How does a small protein grip a surface where nonpolar side chains lie among charged arginines and exposed backbone? Covering the nonpolar groups releases water, but any polar group buried along with them needs a new partner. That is the problem posed by the FAD-binding FR-type domain of TsaB2, a putative toluene-4-sulfonate monooxygenase system reductase subunit from Comamonas testosteroni.

The target sequence: DVPVTVAAVRAVARDVLALELRHANGQPLPGASAGAHIDLALPNGLVRQYSLVNATGQATMDCYQVAVGWDANSRGGSVWIHEKLKVGQALRVSAPRNLFEMA

The starting minibinder, 68 residues long: LAEFRFRSSQHRAAYALLVQQQLEKRRRGEPVDEAVVAQVEDVGRRVVGDDEGVREFRERVEELRRLR

Backbone model:
Amino acid sequence: DVPVTVAAVRAVARDVLALELRHANGQPLPGASAGAHIDLALPNGLVRQYSLVNATGQATMDCYQVAVGWDANSRGGSVWIHEKLKVGQALRVSAPRNLFEMA
Amino acid sequence: LAEFRFRSSQHRAAYALLVQQQLEKRRRGEPVDEAVVAQVEDVGRRVVGDDEGVREFRERVEELRRLR
Repeated sequence: DVPVTVAAVRAVARDVLALELRHANGQPLPGASAGAHIDLALPNGLVRQYSLVNATGQATMDCYQVAVGWDANSRGGSVWIHEKLKVGQALRVSAPRNLFEMA
Repeated sequence: LAEFRFRSSQHRAAYALLVQQQLEKRRRGEPVDEAVVAQVEDVGRRVVGDDEGVREFRERVEELRRLR
């Protein structure tokens, strides 16, 4: 997996946060095609999948952008992100998987 | 006419971010990604459901259209 730092957290809609994730060491991130997902490993031990909204088929990326919706039925994943996550948080992510998820 | 349903809150959240990014570009006078706009407008026409998240999504797509 890849070490990342949360570079930005922004409310973009009711119950939706956008996260910008950058490589912890300033290196380029593995690139991805449109519709790819990453696994985001949280400090509470949970792993959750999020679609990259900024993947366009590039070989490397400077950051990953993901949207995290509030889900009351989440077992602490999205709730933790909405309630505890701060800019500067260290996280680990998988390399993107190239399955298209957008309709 | 095929209906569209979001598979999960995260599926809807991804579309919400796509719409918001294009709205922000239009508000700033910057060019939008026309493929993304076409996609979210198509989903907006076909999405079913009446929860708050779906209603907000439809409203944001309508706002995107109005700023054209």

All structures and binding verdicts here are computed, and none has been tested by experiment. Each step makes substitutions in the baseline, the best design so far.

## Step 1: A14I/Y15F/E52K/E56R

Does A14I/Y15F/E52K/E56R weaken or strengthen the binder's grip? It greatly weakens the predicted grip. In the baseline, binder A14 and Y15 rest against target M102, while E52 and E56 engage target R14. Two new positive charges may repel that arginine, but the variant cannot be placed reliably, and no single substitution can be blamed.

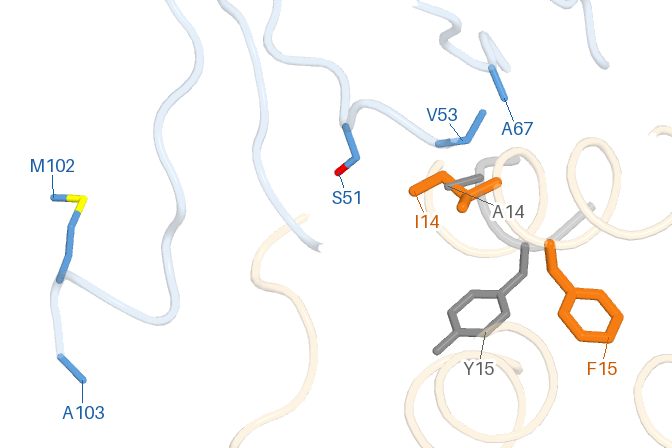
A14I and Y15F, with old side chains gray and new ones orange, beside target S51, V53, A67, M102 and A103 in blue. In every panel, a dashed line is a polar contact in that particular model; a bond that most other predictions lack is treated as absent in the text.

## Step 2: E52P/R60Y

Which binds more tightly, E52P/R60Y or the baseline? The variant is predicted to, and it becomes the baseline. Proline trades a salt bridge with target R14 for packing, and tyrosine gives up a hydrogen bond to the backbone of target V12. Elsewhere, contacts with target residues 101 to 103 are lost, but binder Q10, R12 and Q20 gain hydrogen bonds to the target's backbone, which may more than compensate.

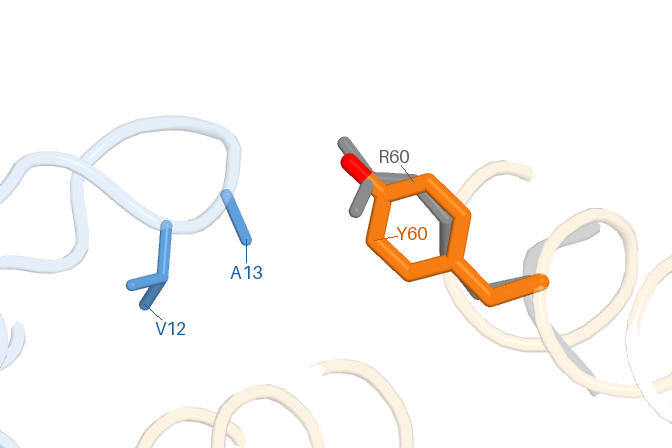
R60Y beside target V12 and A13.

## Step 3: E56Q

What is the verdict on E56Q? Unfavorable, with much weaker predicted binding. Binder E56 lies against target A13 and R14 and hydrogen-bonds to the R14 backbone. Glutamine only grazes them here, and binder R12 and P52 also release R14, suggesting that the whole patch loosens in this design.

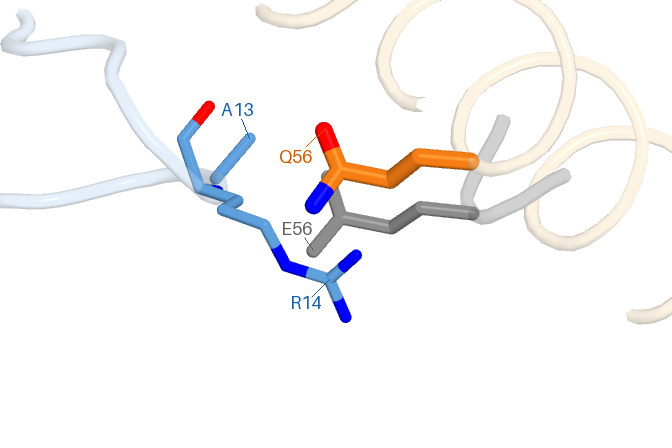
E56Q beside target A13 and R14.

## Step 4: Q20D

Does Q20D match, exceed or fall short of the baseline? Its predicted binding falls short. Aspartate gains a salt bridge with target R10 but loses glutamine's hydrogen bond to the backbone of target V12. A charge pressed against that nonpolar valine may cost more than the bridge returns.

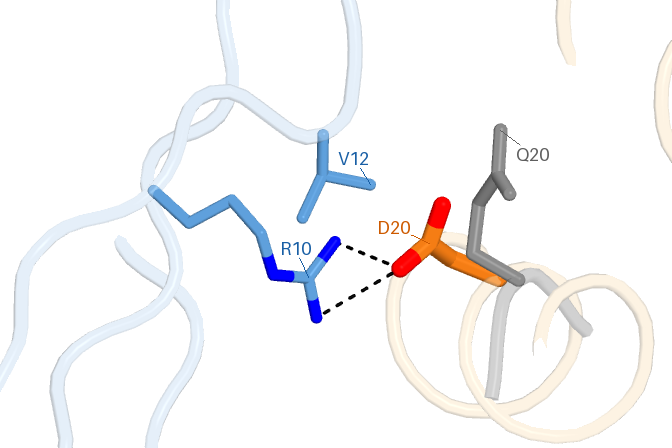
Q20D beside target R10 and V12.

## Step 5: S9R/Q10Y/L17M/E56Y

What does S9R/Q10Y/L17M/E56Y do to complex formation? It is predicted to disfavor it strongly. Baseline Q10 and E56 bond to the target's backbone, and L17 nestles among target V12, A18, V53 and A67. Disturbing all three may be too much, though there is no dependable model of the new contacts.

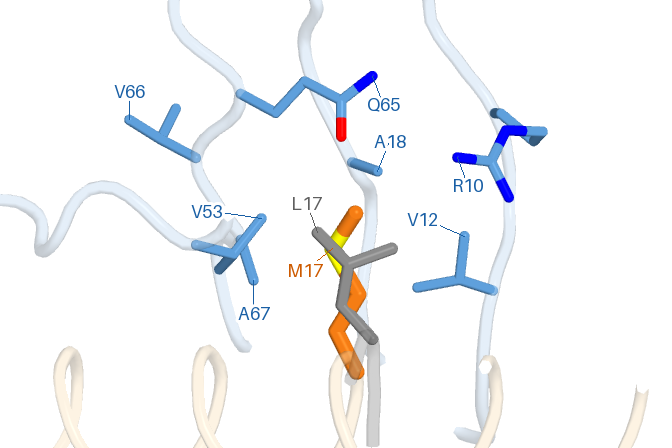
L17M among target V12, A18, V53 and A67.

## Step 6: Q20V

Does Q20V give the target a stronger partner? Yes, a far stronger one by prediction, and it is carried forward. Valine loses the hydrogen bond to target V12 and only brushes that residue, so the contacts do not explain the gain. Perhaps a small nonpolar group is cheaper to shield from water here than glutamine or aspartate.

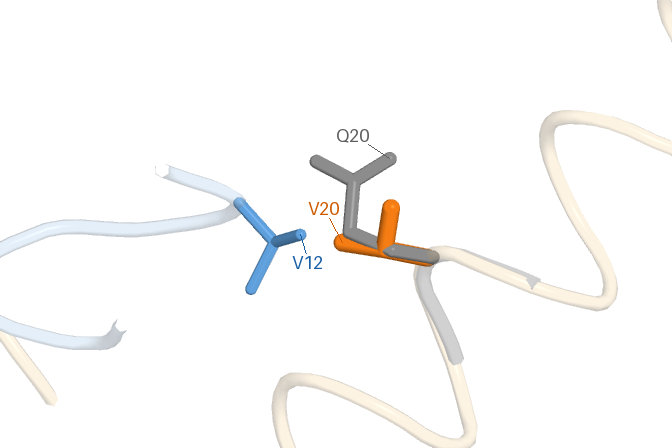
Q20V beside target V12.

## Step 7: F4Y/A13Y

Does F4Y/A13Y tighten or loosen the grip? It loosens the modelled grip greatly. Binder position 4 has no lasting contact either way, while A13 sits against target V16 and A67. Y13 reaches target G69 and W70, and binder Q10 loses its packing and both hydrogen bonds, so the ring probably crowds it out.

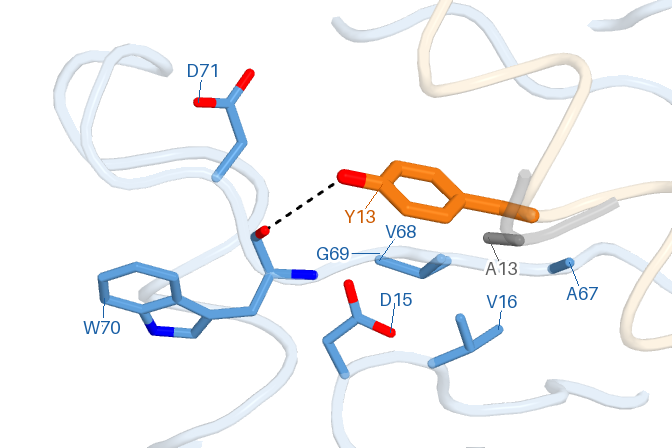
A13Y near target V16, A67, G69 and W70.

## Step 8: F4Y/A13M/Q39W/Y60D

Between F4Y/A13M/Q39W/Y60D and the baseline, which binds better? The baseline, by a wide predicted margin. The variant finds no convincing placement. Of the four original residues, only binder A13 is firmly against the target, so added bulk there is again a suspect, though not an isolated one.

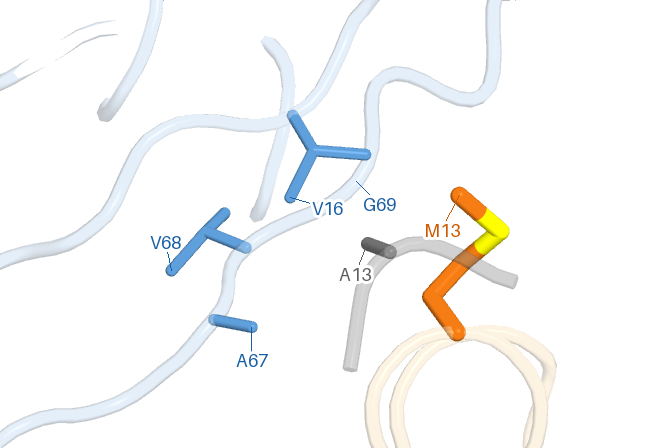
A13M near target V16, A67, V68 and G69.

## Step 9: Q10M/E56V

How should we judge Q10M/E56V? As unfavorable, since computed binding is far weaker. Binder Q10 hydrogen-bonds to the backbone of target A67 and G69, and E56 to that of R14. Neither nonpolar replacement can supply such bonds, which may be why no trustworthy complex emerges.

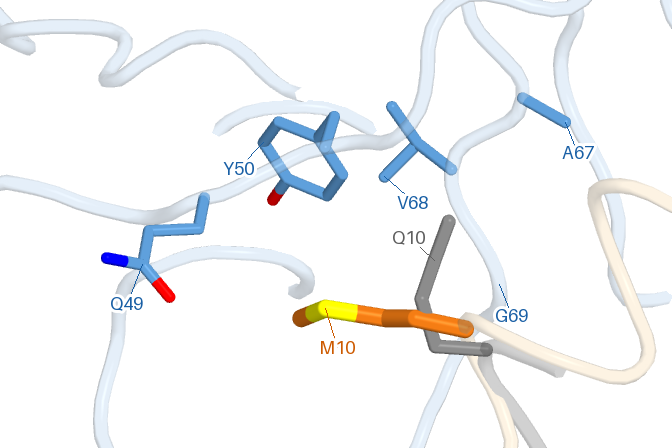
Q10M near target Y50, A67 and G69.

## Step 10: S9H/E24Y

Does S9H/E24Y retain the baseline's binding, exceed it or fall short? It is predicted to fall far short. Histidine exchanges serine's hydrogen bond to the target W70 backbone for contact with D71, and tyrosine abandons the salt bridge to target R10. Either loss could matter.

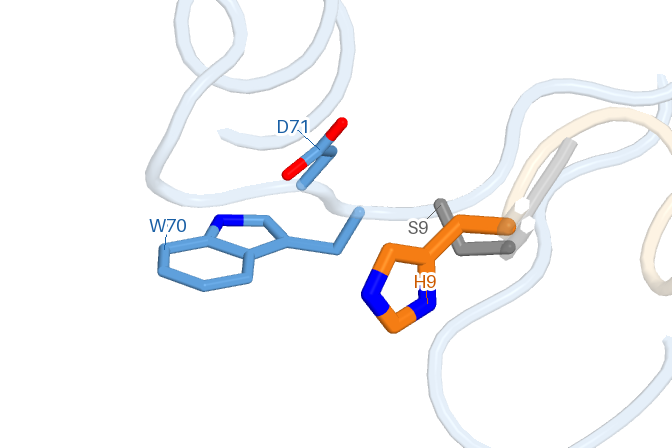
S9H beside target W70 and D71.

## Step 11: H11D

How does H11D affect complex formation? The prediction is that it disfavors it. Neither histidine nor aspartate holds a steady contact with the target, so the contacts leave this result unexplained.

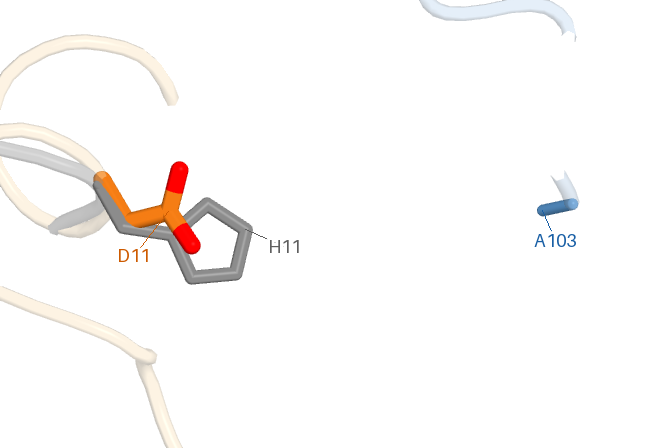
H11D with target A103.

## Step 12: E56D

Does E56D make a stronger partner? No, a much weaker one is predicted. Aspartate forms a salt bridge with target R14 but loses the backbone hydrogen bond and the packing against target A13 and R14. It keeps the charge and is one carbon shorter, which suggests that reach matters.

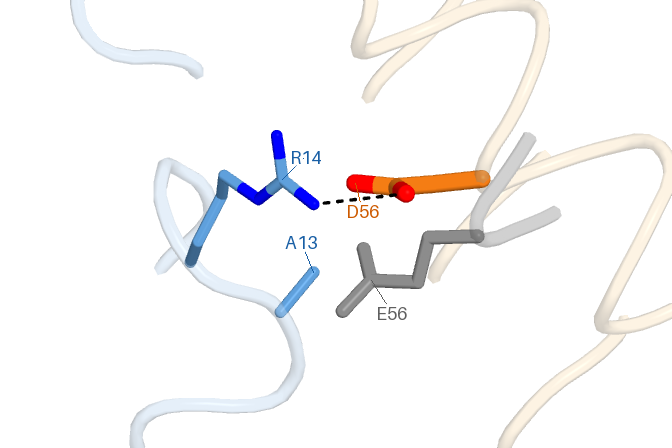
E56D beside target A13 and R14.

## Step 13: E3P

Does E3P weaken or strengthen the grip? Neither, as the predicted grip is essentially unchanged. This binder loop position has no stable contact before or after, and the baseline stays.

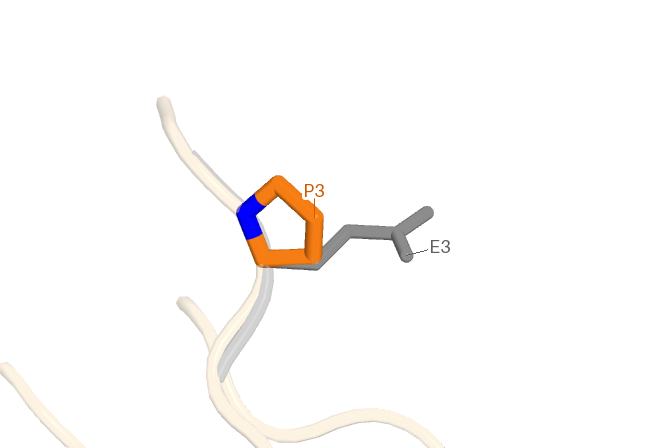
E3P, with no target residue close enough to draw.

## Step 14: S9N/A14E/Q21N/Y60R

Which holds more tightly, S9N/A14E/Q21N/Y60R or the baseline? The variant is expected to, and all four substitutions are carried forward. N9 and N21 preserve hydrogen bonds to target W70 and Q65. E14 adds one to target S51, and R60 restores one to the target V12 backbone. The added bonds are a tempting explanation, but this step cannot separate the four.

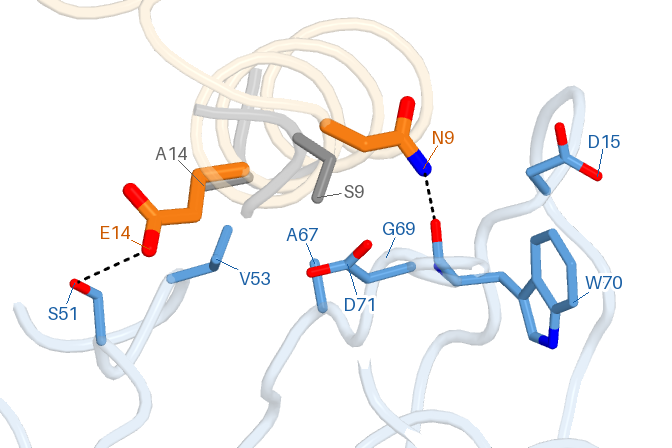
S9N and A14E near target S51, V53, W70 and D71.

## Step 15: E14A/Q39N

What is the verdict on E14A/Q39N? Indifferent, with no real change in predicted binding, so the baseline stands. Alanine drops the bond to target S51, binder A13 regains contact with target A67, and position 39 stays unengaged. The S51 bond appears dispensable.

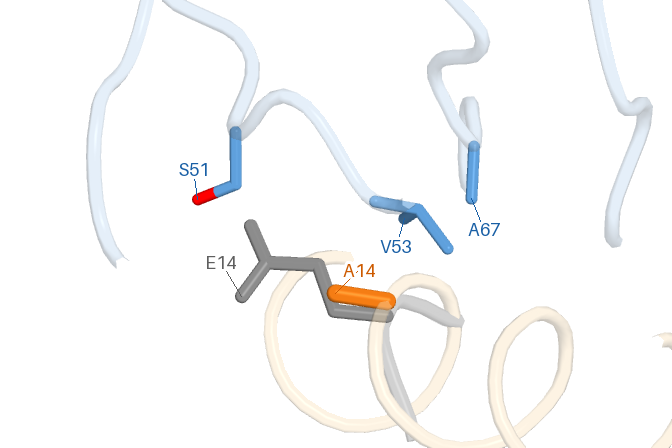
E14A near target S51, V53 and A67.

## Step 16: R60N

Does R60N exceed, retain or fall below the baseline's binding? It retains it in the prediction, and the baseline keeps R60. Asparagine loses the hydrogen bond to the target V12 backbone, so that bond also seems to contribute little.

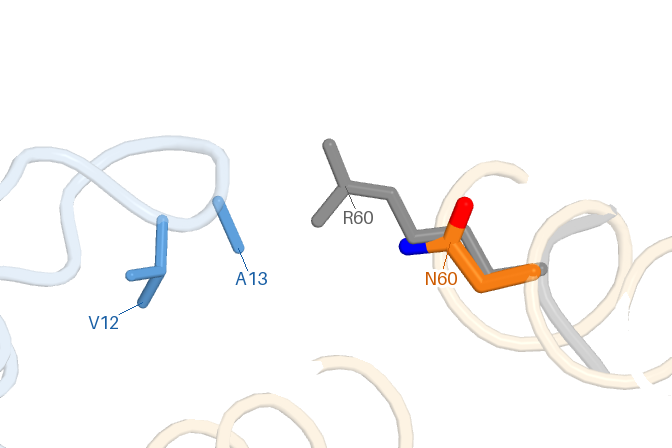
R60N near target V12 and A13.

## Step 17: Q10L/L17I/P52R/E56Q

What should Q10L/L17I/P52R/E56Q do to complex formation? It is computed to disfavor it heavily, with no reliable bound arrangement. Leucine cannot make Q10's hydrogen bonds, isoleucine reshapes the central nonpolar contact, and arginine replaces a proline lying against positive target R14. Their shares, and that of E56Q, are unknown.

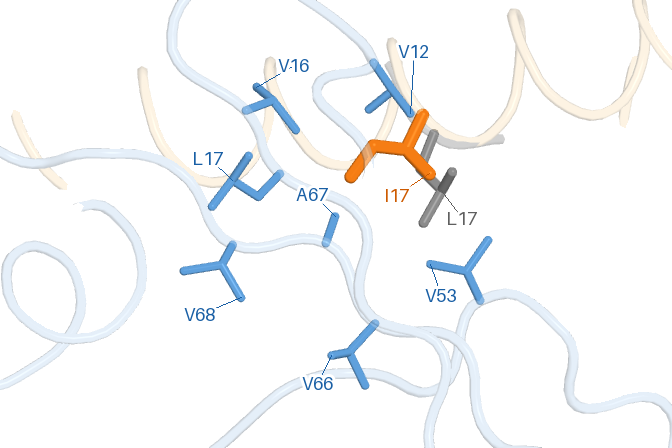
L17I, with the variant laid onto the earlier design's pose, near target V12, V16, V53 and A67.

## Step 18: E56Q

On the present baseline, does E56Q give the target a stronger partner? No, an equivalent one is predicted, and E56 stays. Unlike in step 3, glutamine keeps the packing against target A13 and the bond to the R14 backbone. The charge therefore seems optional when the surrounding design lets that bond survive.

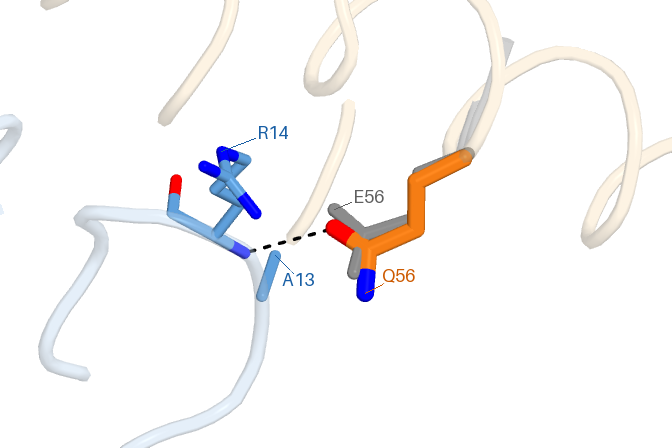
E56Q beside target A13 and R14.

## What the target wants

The best design carries S9N/A14E/Q20V/Q21N/E52P. Its interface is modelled with confidence, and it is predicted to bind far better than the start.

Its sequence: LAEFRFRSNQHRAEYALLVVNQLEKRRRGEPVDEAVVAQVEDVGRRVVGDDPGVREFRERVEELRRLR

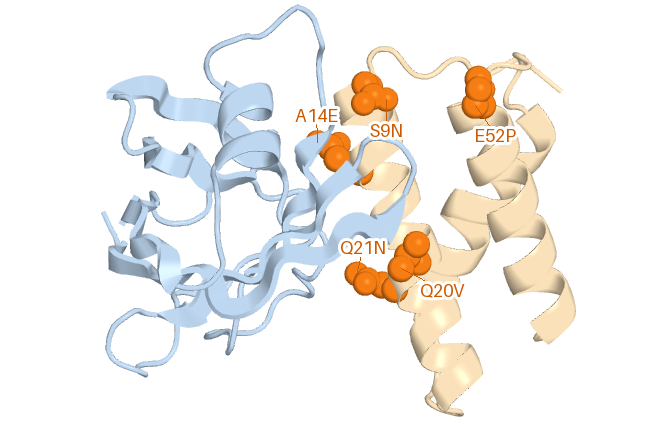
The whole final complex, with the target pale blue, the binder pale orange and side chains that differ from the start as orange spheres.

So what do the predictions favor? On the binder's first helix, they favor a nonpolar center: a small A13 against target V16, L17 and L18 against target V53, and valine at 20 beside target V12. Polar residues flank it, with Q10 bonding to the backbone of target A67 and G69, N9 to W70, N21 to Q65, and E24 pairing with R10. Of these, only position 20 is tested alone, so the other preferences are less certain.

On the third helix, they favor a side chain at 56 that reaches the backbone of target R14, most dependably glutamate, with P52 packed alongside. Binder positions 3, 14 and 60 tolerate some change. The predictions argue against aspartate at 11, 20 or 56 and, more tentatively, against bulk at 13, replacing Q10, or putting positive charge at 52 and 56.